Q: What chemical problem does this site on the HTH cro/C1-type domain-containing protein pose?

A: Its helices and loops mix acidic and basic side chains around a phenylalanine, so an antibody Fv must accommodate both charges and a nonpolar patch. All structures and outcomes here are computed, with no experimental check.

Q: The target sequence is: MANRTIILKDAEIFKNIITKEGFSYRQLAKEADCSQTQISLIANGERNPSPELAVNICRVLNRQFDDIFFIKSDFKRNQK

The starting Fv is: VH: EVKLHQSGAELVNPGASVKISCKAPGYSFPIRVAEWVKQRPGHGLEWIGEINLRSGKTNYNEKFKDKATFTADTSSNTAYMQLSSLTSDDSAVYYCAKMRFNYWGQGTTVTVSS VL: DIELTQSPSSMYASLGERVTITCKASQDIDGDLNWFQQKPGKSPKTLIYHTTILADGVPSRFSGSGSGQDYSLIISSLEFEDMGIYYCLQDKSDPLTFGGGTKLELK

Co-folded model of the target and the binder:
Amino acid sequence: MANRTIILKDAEIFKNIITKEGFSYRQLAKEADCSQTQISLIANGERNPSPELAVNICRVLNRQFDDIFFIKSDFKRNQK
Amino acid sequence: EVKLHQSGAELVNPGASVKISCKAPGYSFPIRVAEWVKQRPGHGLEWIGEINLRSGKTNYNEKFKDKATFTADTSSNTAYMQLSSLTSDDSAVYYCAKMRFNYWGQGTTVTVSS
Amino acid sequence: DIELTQSPSSMYASLGERVTITCKASQDIDGDLNWFQQKPGKSPKTLIYHTTILADGVPSRFSGSGSGQDYSLIISSLEFEDMGIYYCLQDKSDPLTFGGGTKLELK
Repeated sequence: MANRTIILKDAEIFKNIITKEGFSYRQLAKEADCSQTQISLIANGERNPSPELAVNICRVLNRQFDDIFFIKSDFKRNQK
Repeated sequence: EVKLHQSGAELVNPGASVKISCKAPGYSFPIRVAEWVKQRPGHGLEWIGEINLRSGKTNYNEKFKDKATFTADTSSNTAYMQLSSLTSDDSAVYYCAKMRFNYWGQGTTVTVSS
Repeated sequence: DIELTQSPSSMYASLGERVTITCKASQDIDGDLNWFQQKPGKSPKTLIYHTTILADGVPSRFSGSGSGQDYSLIISSLEFEDMGIYYCLQDKSDPLTFGGGTKLELK
């Protein structure tokens, strides 16, 4: 089974979407049921979201998954 | 325009508690957070805190953490705020809101008698 | 806590005038500023979120601008229905805080 990681497509596009939808990071985090720190780390490329969080972010921002994220498959041994 | 529906006005004695309800439309699926706001005459608006109606997670303004308790009933899409140990300073109009989507309750007036 | 200072606290303006209300934050809030209108005896209504985004149903004569610590609400041509009290709110960080309000009255 491949190790699957959800990756932010483009940090600046993500930040622009949040702004266009009129959210602060704080408000996005509250609606997506996560911490503001998690949103900030994702936006900076320092953390990959769980599947549930990625879906929640897309729901809150009214975007398709592929507008914001993509899935990277890794066929190497899992190291986590 | 969809409005949140709050419970009616309360006239209460000092030291009592009140519980204010706030019912949202059942189809407001993208919005899970409800906020509570206090307005006293001449004192503007104060944010009390918020609750996520799906998860039940709460976030209180430190100023109100010993005064207000939020709960939610997801099956009826209703948020609740209980105010305890009431004093004259608690006499105000209380609003629930989903401010990002311009949903405001009609307000609930609480009057604490002497 | 982030303090918001609104100016003016009250003002008079004539129909058709351009009205500007300001809100200054005690620290940089990165555009996380919202505007509300409250008419006498009514609930507040959200006008603008994140500095510039008009809420649904808000007339296009309303606009917002600003960055950093300095923000403005602008009514391009005042109408009678615009009388009331205007509040700013920051949602950058907890606790959320409101400005003191600006009462707008017909001259």

How do they meet?

A: Heavy Val33 rests on target Lys30 and Glu31, and heavy Arg100 and Phe101 on target Phe23. Heavy Glu50 and light Asp94 form salt bridges with target Arg26. Numbering is sequential along each chain, and residues not marked heavy or light are the target's.

Q: What comes of heavy Ile31 to Ser in CDR-H1, with light Asp32 to Tyr in CDR-L1?

A: The variant ranks higher and becomes the incumbent, the design to beat. Heavy Ile31 only grazed Glu31, whereas serine hydrogen-bonds to it. Light residue 32 lies against Ser24 either way, and heavy Met99 gains contact with Phe23 and Glu31. A hydroxyl plausibly suits the carboxylate, but neither mutation is isolated.

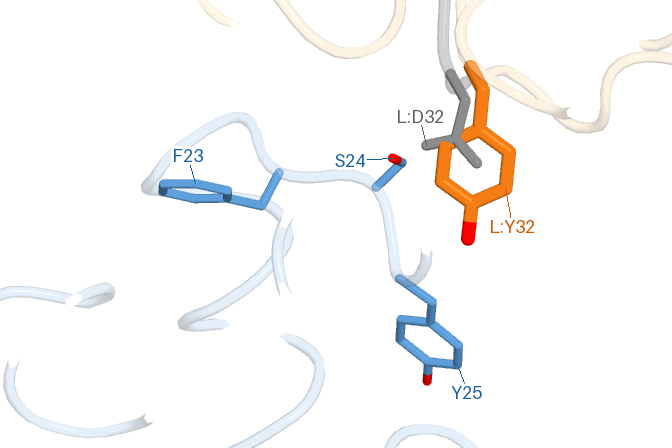
Light Asp32 to Tyr by target Phe23, Ser24 and Tyr25, with the old side chain gray, the new orange and target residues blue. Only one of the repeated predictions is pictured each time, with dashes for its possible hydrogen bonds; only those that persist from model to model count as bonds in the text.

Q: And heavy Asn59 to Tyr, in CDR-H2?

A: It ranks lower. The asparagine skimmed Arg26 and Lys30; tyrosine packs against Lys30 and Glu31 and hydrogen-bonds to the latter. These contacts come in a different pose, suggesting the ring does not suit the previous arrangement.

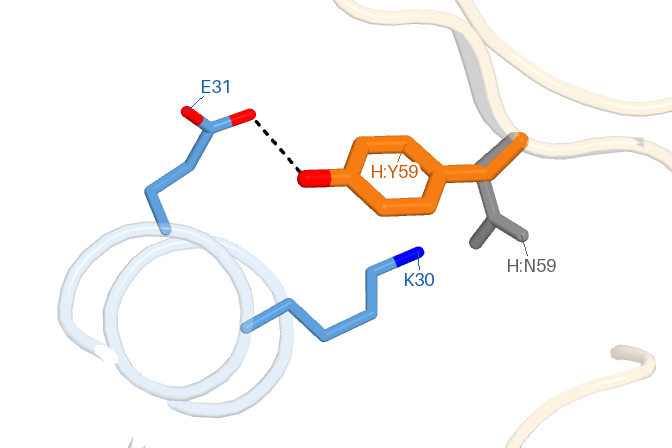
Heavy Asn59 to Tyr by target Lys30 and Glu31, with the old binder overlaid on the new pose.

Q: What about heavy Phe101 to Thr in CDR-H3, light Tyr32 to Asp, and light Asp94 to Ser in CDR-L3?

A: Together they rank far lower, with no reliable pose. Heavy Phe101 has no stable contact in the incumbent, but light Tyr32 touches Ser24 and light Asp94 pairs with Arg26. Removing that charge may matter, though the blame cannot be divided.

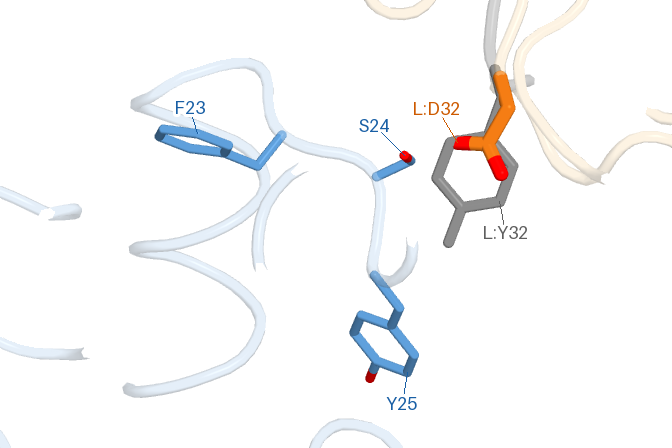
Light Tyr32 to Asp by target Phe23, Ser24 and Tyr25.

Q: How does light Tyr49 to Ser, in the framework, fare?

A: Far lower than the incumbent. The tyrosine lies against Gly22, and with serine no convincing pose emerges. Glycine leaves its backbone exposed, which a broad ring can probably cover better than a short side chain.

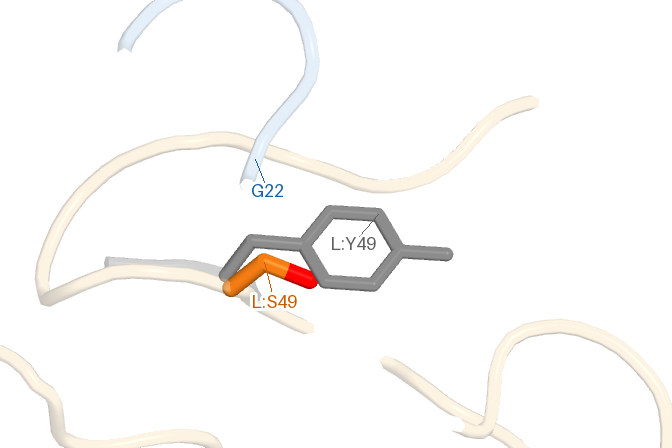
Light Tyr49 to Ser by target Gly22, with the variant overlaid on the earlier pose.

Q: Suppose light Tyr32 goes to Ser and light Asp94 to Thr?

A: That ranks far lower, and the placement is uncertain. Small neutral residues replace both the ring on Ser24 and the charge facing Arg26; either loss could be responsible.

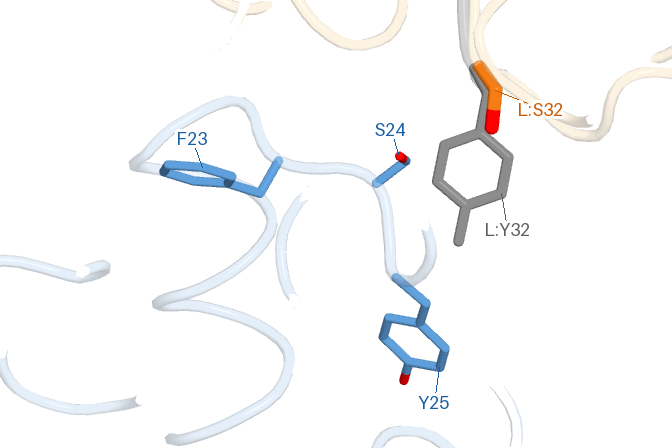
Light Tyr32 to Ser by target Phe23, Ser24 and Tyr25, with the variant overlaid on the earlier pose.

Q: What does heavy Phe101 to Tyr do?

A: It ranks higher and is carried forward. Where phenylalanine had no lasting contact, tyrosine brushes Phe23, Glu31 and Val60. Heavy Lys57 now packs on Asp33, while heavy Met99 loses its packing and heavy Glu50 a salt bridge to Lys30. The hydroxyl may suit this partly polar patch, but such faint contacts explain little.

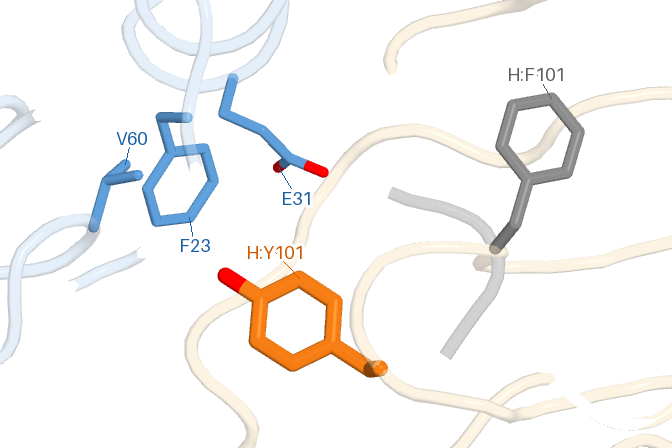
Heavy Phe101 to Tyr by target Phe23, Glu31 and Val60, with the old binder overlaid on the new pose.

Q: And heavy Val33 to Trp, in CDR-H1?

A: This variant ranks far lower. Valine packed on Lys30 and Glu31, with a backbone hydrogen bond to Glu31; tryptophan keeps to Lys30, packing on it and bonding to its backbone. Heavy Glu50 loses Arg26 and pairs with Lys30, while heavy Arg32 and Asn52 turn to Asp33. The bulk seems to force a rearrangement that is costly in this background.

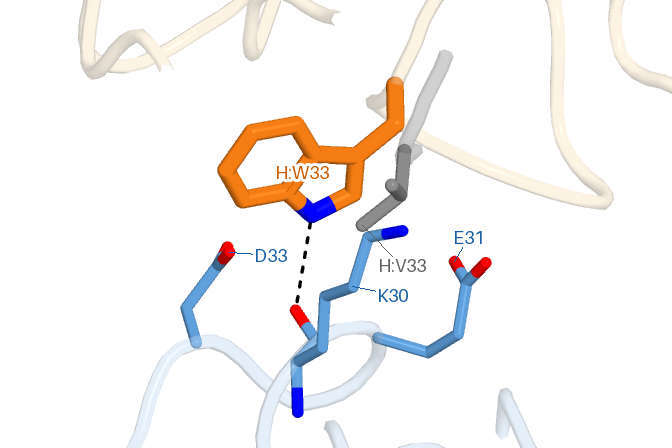
Heavy Val33 to Trp by target Lys30, Glu31 and Asp33.

Q: What of heavy Tyr101 to Phe, light Tyr32 to Ser and light Asp94 to Ser?

A: The combination ranks far lower and finds no dependable pose. It removes the hydroxyl near Glu31, the ring on Ser24 and a salt bridge to Arg26 at once, so no single cause stands out.

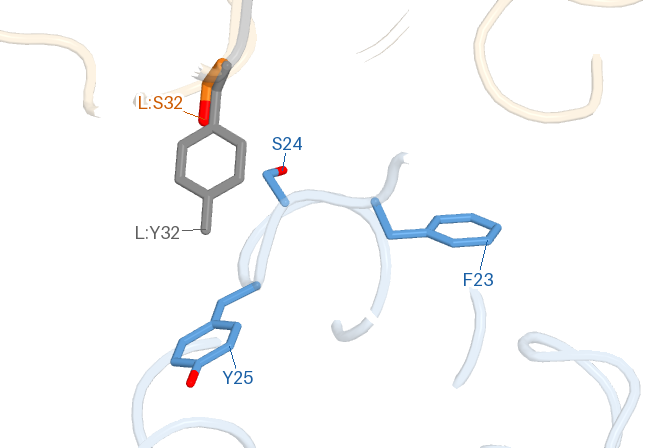
Light Tyr32 to Ser by target Phe23, Ser24 and Tyr25, with the variant overlaid on the earlier pose.

Q: How about heavy Asn52 to Phe in CDR-H2, heavy Arg100 to Asn in CDR-H3, and light Asp91 to Glu in CDR-L3?

A: They rank lower. The pose shifts, and heavy residue 52 trades a hydrogen bond to the Lys30 backbone for packing on Phe23, Gln27, Lys30 and Glu31. Light Glu91 still bonds to Ser24 and adds a salt bridge to Arg26. Heavy Arg100, however, had bonded to Glu21 and packed on Phe23 and Gln27, while asparagine merely grazes Ser24. Heavy Ser31 also loses Glu31. The new packing apparently fails to repay the lost polar contacts.

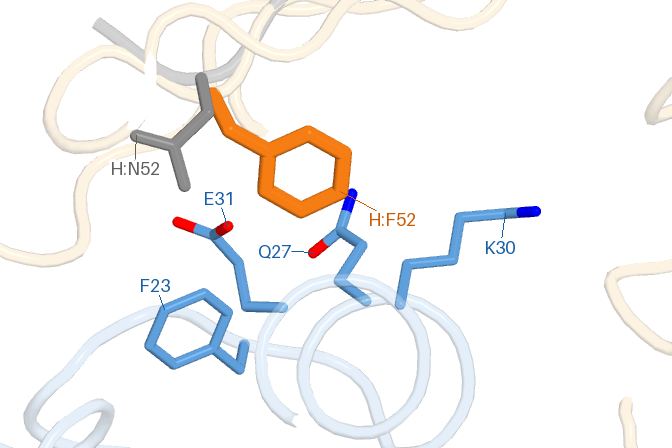
Heavy Asn52 to Phe by target Phe23, Gln27, Lys30 and Glu31, with the old binder overlaid on the new pose.

Q: And heavy Asn52 to Trp alone?

A: It ranks lower too. In a different pose, tryptophan bonds to the backbone of Gln27 instead of Lys30 and packs on Gln27, Lys30 and Glu31. Both variants with a ring here move the binder, suggesting a small polar residue fits better.

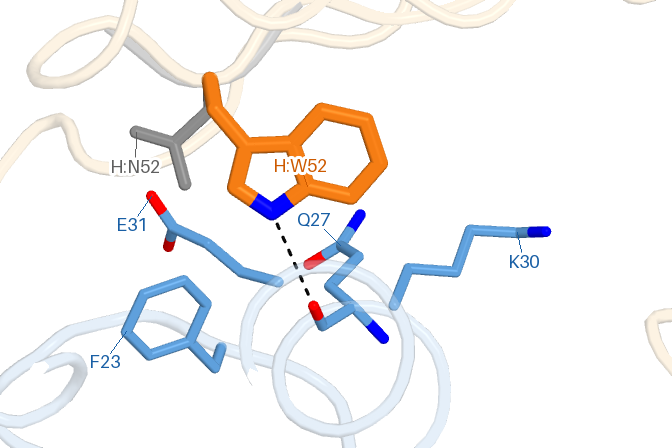
Heavy Asn52 to Trp by target Phe23, Gln27, Lys30 and Glu31, with the old binder overlaid on the new pose.

Q: What happens with heavy Tyr101 to Arg?

A: The ranking is far lower, and the pose is unresolved. Arginine could in principle pair with Glu31, but a flexible charge may be a poor substitute for a ring beside nonpolar Phe23 and Val60.

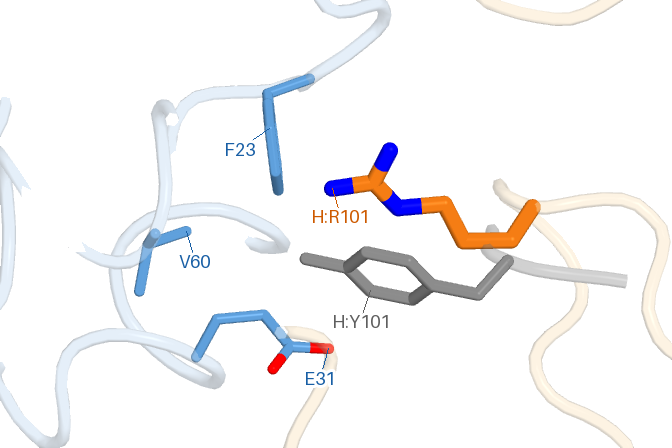
Heavy Tyr101 to Arg by target Phe23, Glu31 and Val60.

Q: And heavy Tyr101 to Phe with light Ser93 to Thr, in CDR-L3?

A: The pair ranks lower. Phenylalanine gives up tyrosine's faint contacts, and light residue 93 makes no consistent contact in either form. Heavy Met99 regains Phe23, but light Asp91 loses its bond to Ser24. This agrees with the earlier preference for tyrosine, though threonine may contribute.

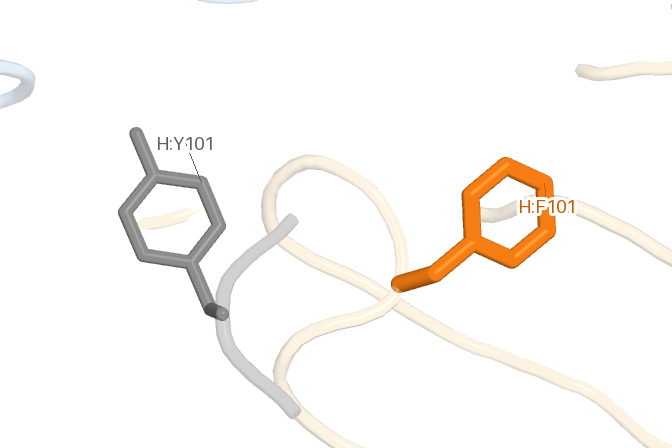
Heavy Tyr101 to Phe, with the old binder overlaid on the new pose and no target residue near enough to draw.

Q: What if CDR-L3 takes light Asp91 to Tyr, Lys92 to Gln and Asp94 to Val?

A: The result ranks far lower. Light residue 91 exchanges its bond to Ser24 for one to the Gly22 backbone and packs on Gln27. Light residue 92 loses its slight touch on Arg26 and Gln36. Light Val94 still packs on Arg26 but cannot form a salt bridge. Stripping the acids from a loop facing arginine is a plausible cause.

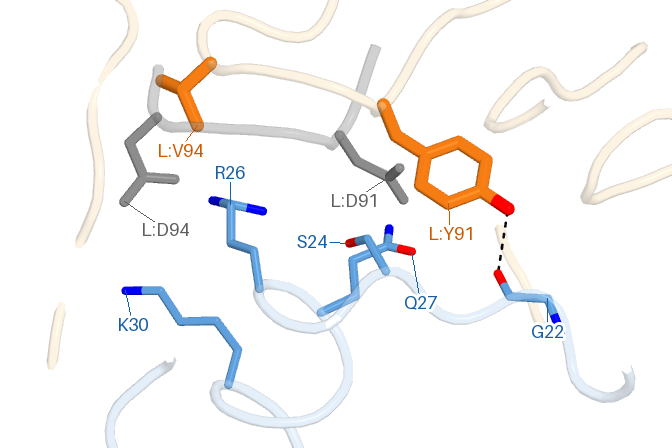
Light Asp91 to Tyr and Asp94 to Val by target Gly22, Ser24, Arg26, Gln27 and Lys30.

Q: What about heavy Val33 to Trp, light Tyr32 to Asp, and light Leu96 to Lys in CDR-L3?

A: This variant ranks higher and becomes the incumbent. Heavy Trp33 again binds Lys30 in the model, with the same switch of heavy Glu50 from Arg26 to Lys30 and of heavy Arg32 and Asn52 to Asp33. Light Asp32 hydrogen-bonds to Gln27, where tyrosine lay on Ser24. Light Leu96 packed on Arg26, but lysine has no persistent contact.

Since tryptophan alone ranks far lower, one or both light mutations change its effect. Perhaps they accommodate the rearranged interface, in which light Asp91 pairs with Arg26.

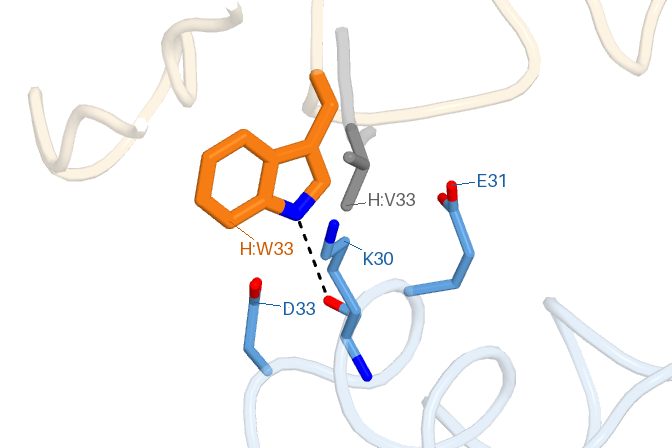
Heavy Val33 to Trp by target Lys30, Glu31 and Asp33.

Q: And heavy Ser31 to Lys?

A: It ranks lower. Serine's hydrogen bond to Glu31 disappears, and lysine settles on no partner despite its complementary charge. Heavy Pro30 gains contact with Arg59, evidently without compensating. A short hydroxyl seems better placed here.

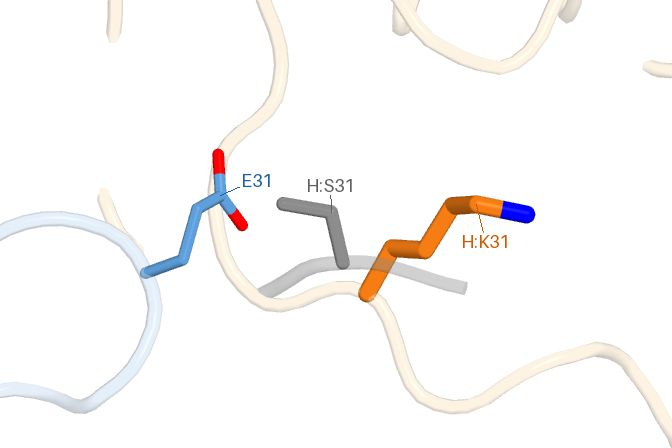
Heavy Ser31 to Lys by target Glu31.

Q: Which design is best overall?

A: The one carrying heavy Ser31, Trp33 and Tyr101 and light Lys96, with light Asp32 restored. It ranks far higher than the start, and its interface is confidently predicted.

Its sequence is: VH: EVKLHQSGAELVNPGASVKISCKAPGYSFPSRWAEWVKQRPGHGLEWIGEINLRSGKTNYNEKFKDKATFTADTSSNTAYMQLSSLTSDDSAVYYCAKMRYNYWGQGTTVTVSS VL: DIELTQSPSSMYASLGERVTITCKASQDIDGDLNWFQQKPGKSPKTLIYHTTILADGVPSRFSGSGSGQDYSLIISSLEFEDMGIYYCLQDKSDPKTFGGGTKLELK

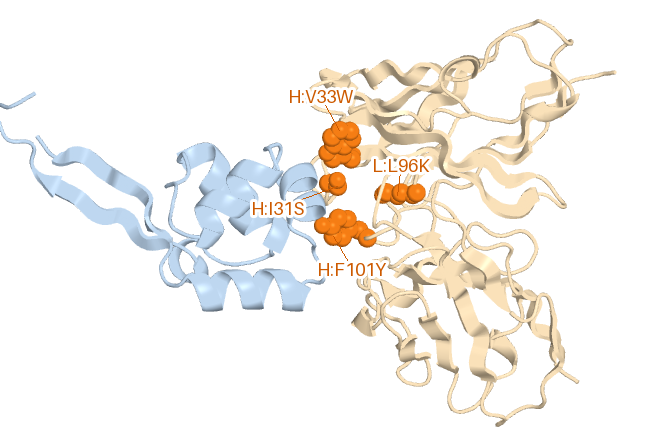
The final complex, with the target pale blue, the binder pale orange and side chains that differ from the start as orange spheres.

Q: So what does this target want from a binder?

A: The predictions favor matched polar partners. Glu31 takes a hydroxyl from heavy Ser31 and a positive charge from heavy Lys98, while Asp33 takes heavy Arg32 and Asn52. Lys30 meets heavy Glu50 and Trp33, a ring favored only alongside the light mutations. Light Asp91 and Asp32 supply acids for Arg26 and Gln27, and heavy Arg100 covers Phe23 while bonding to the Glu21 and Gly22 backbone.

They also favor keeping tyrosine at heavy 101 and light 49, and disfavor rings at heavy 52 and 59, lysine at heavy 31 and arginine at heavy 101. Light Asp94 is safest kept: every variant replacing it ranks far lower, although it never changes alone and is not among the final contacts.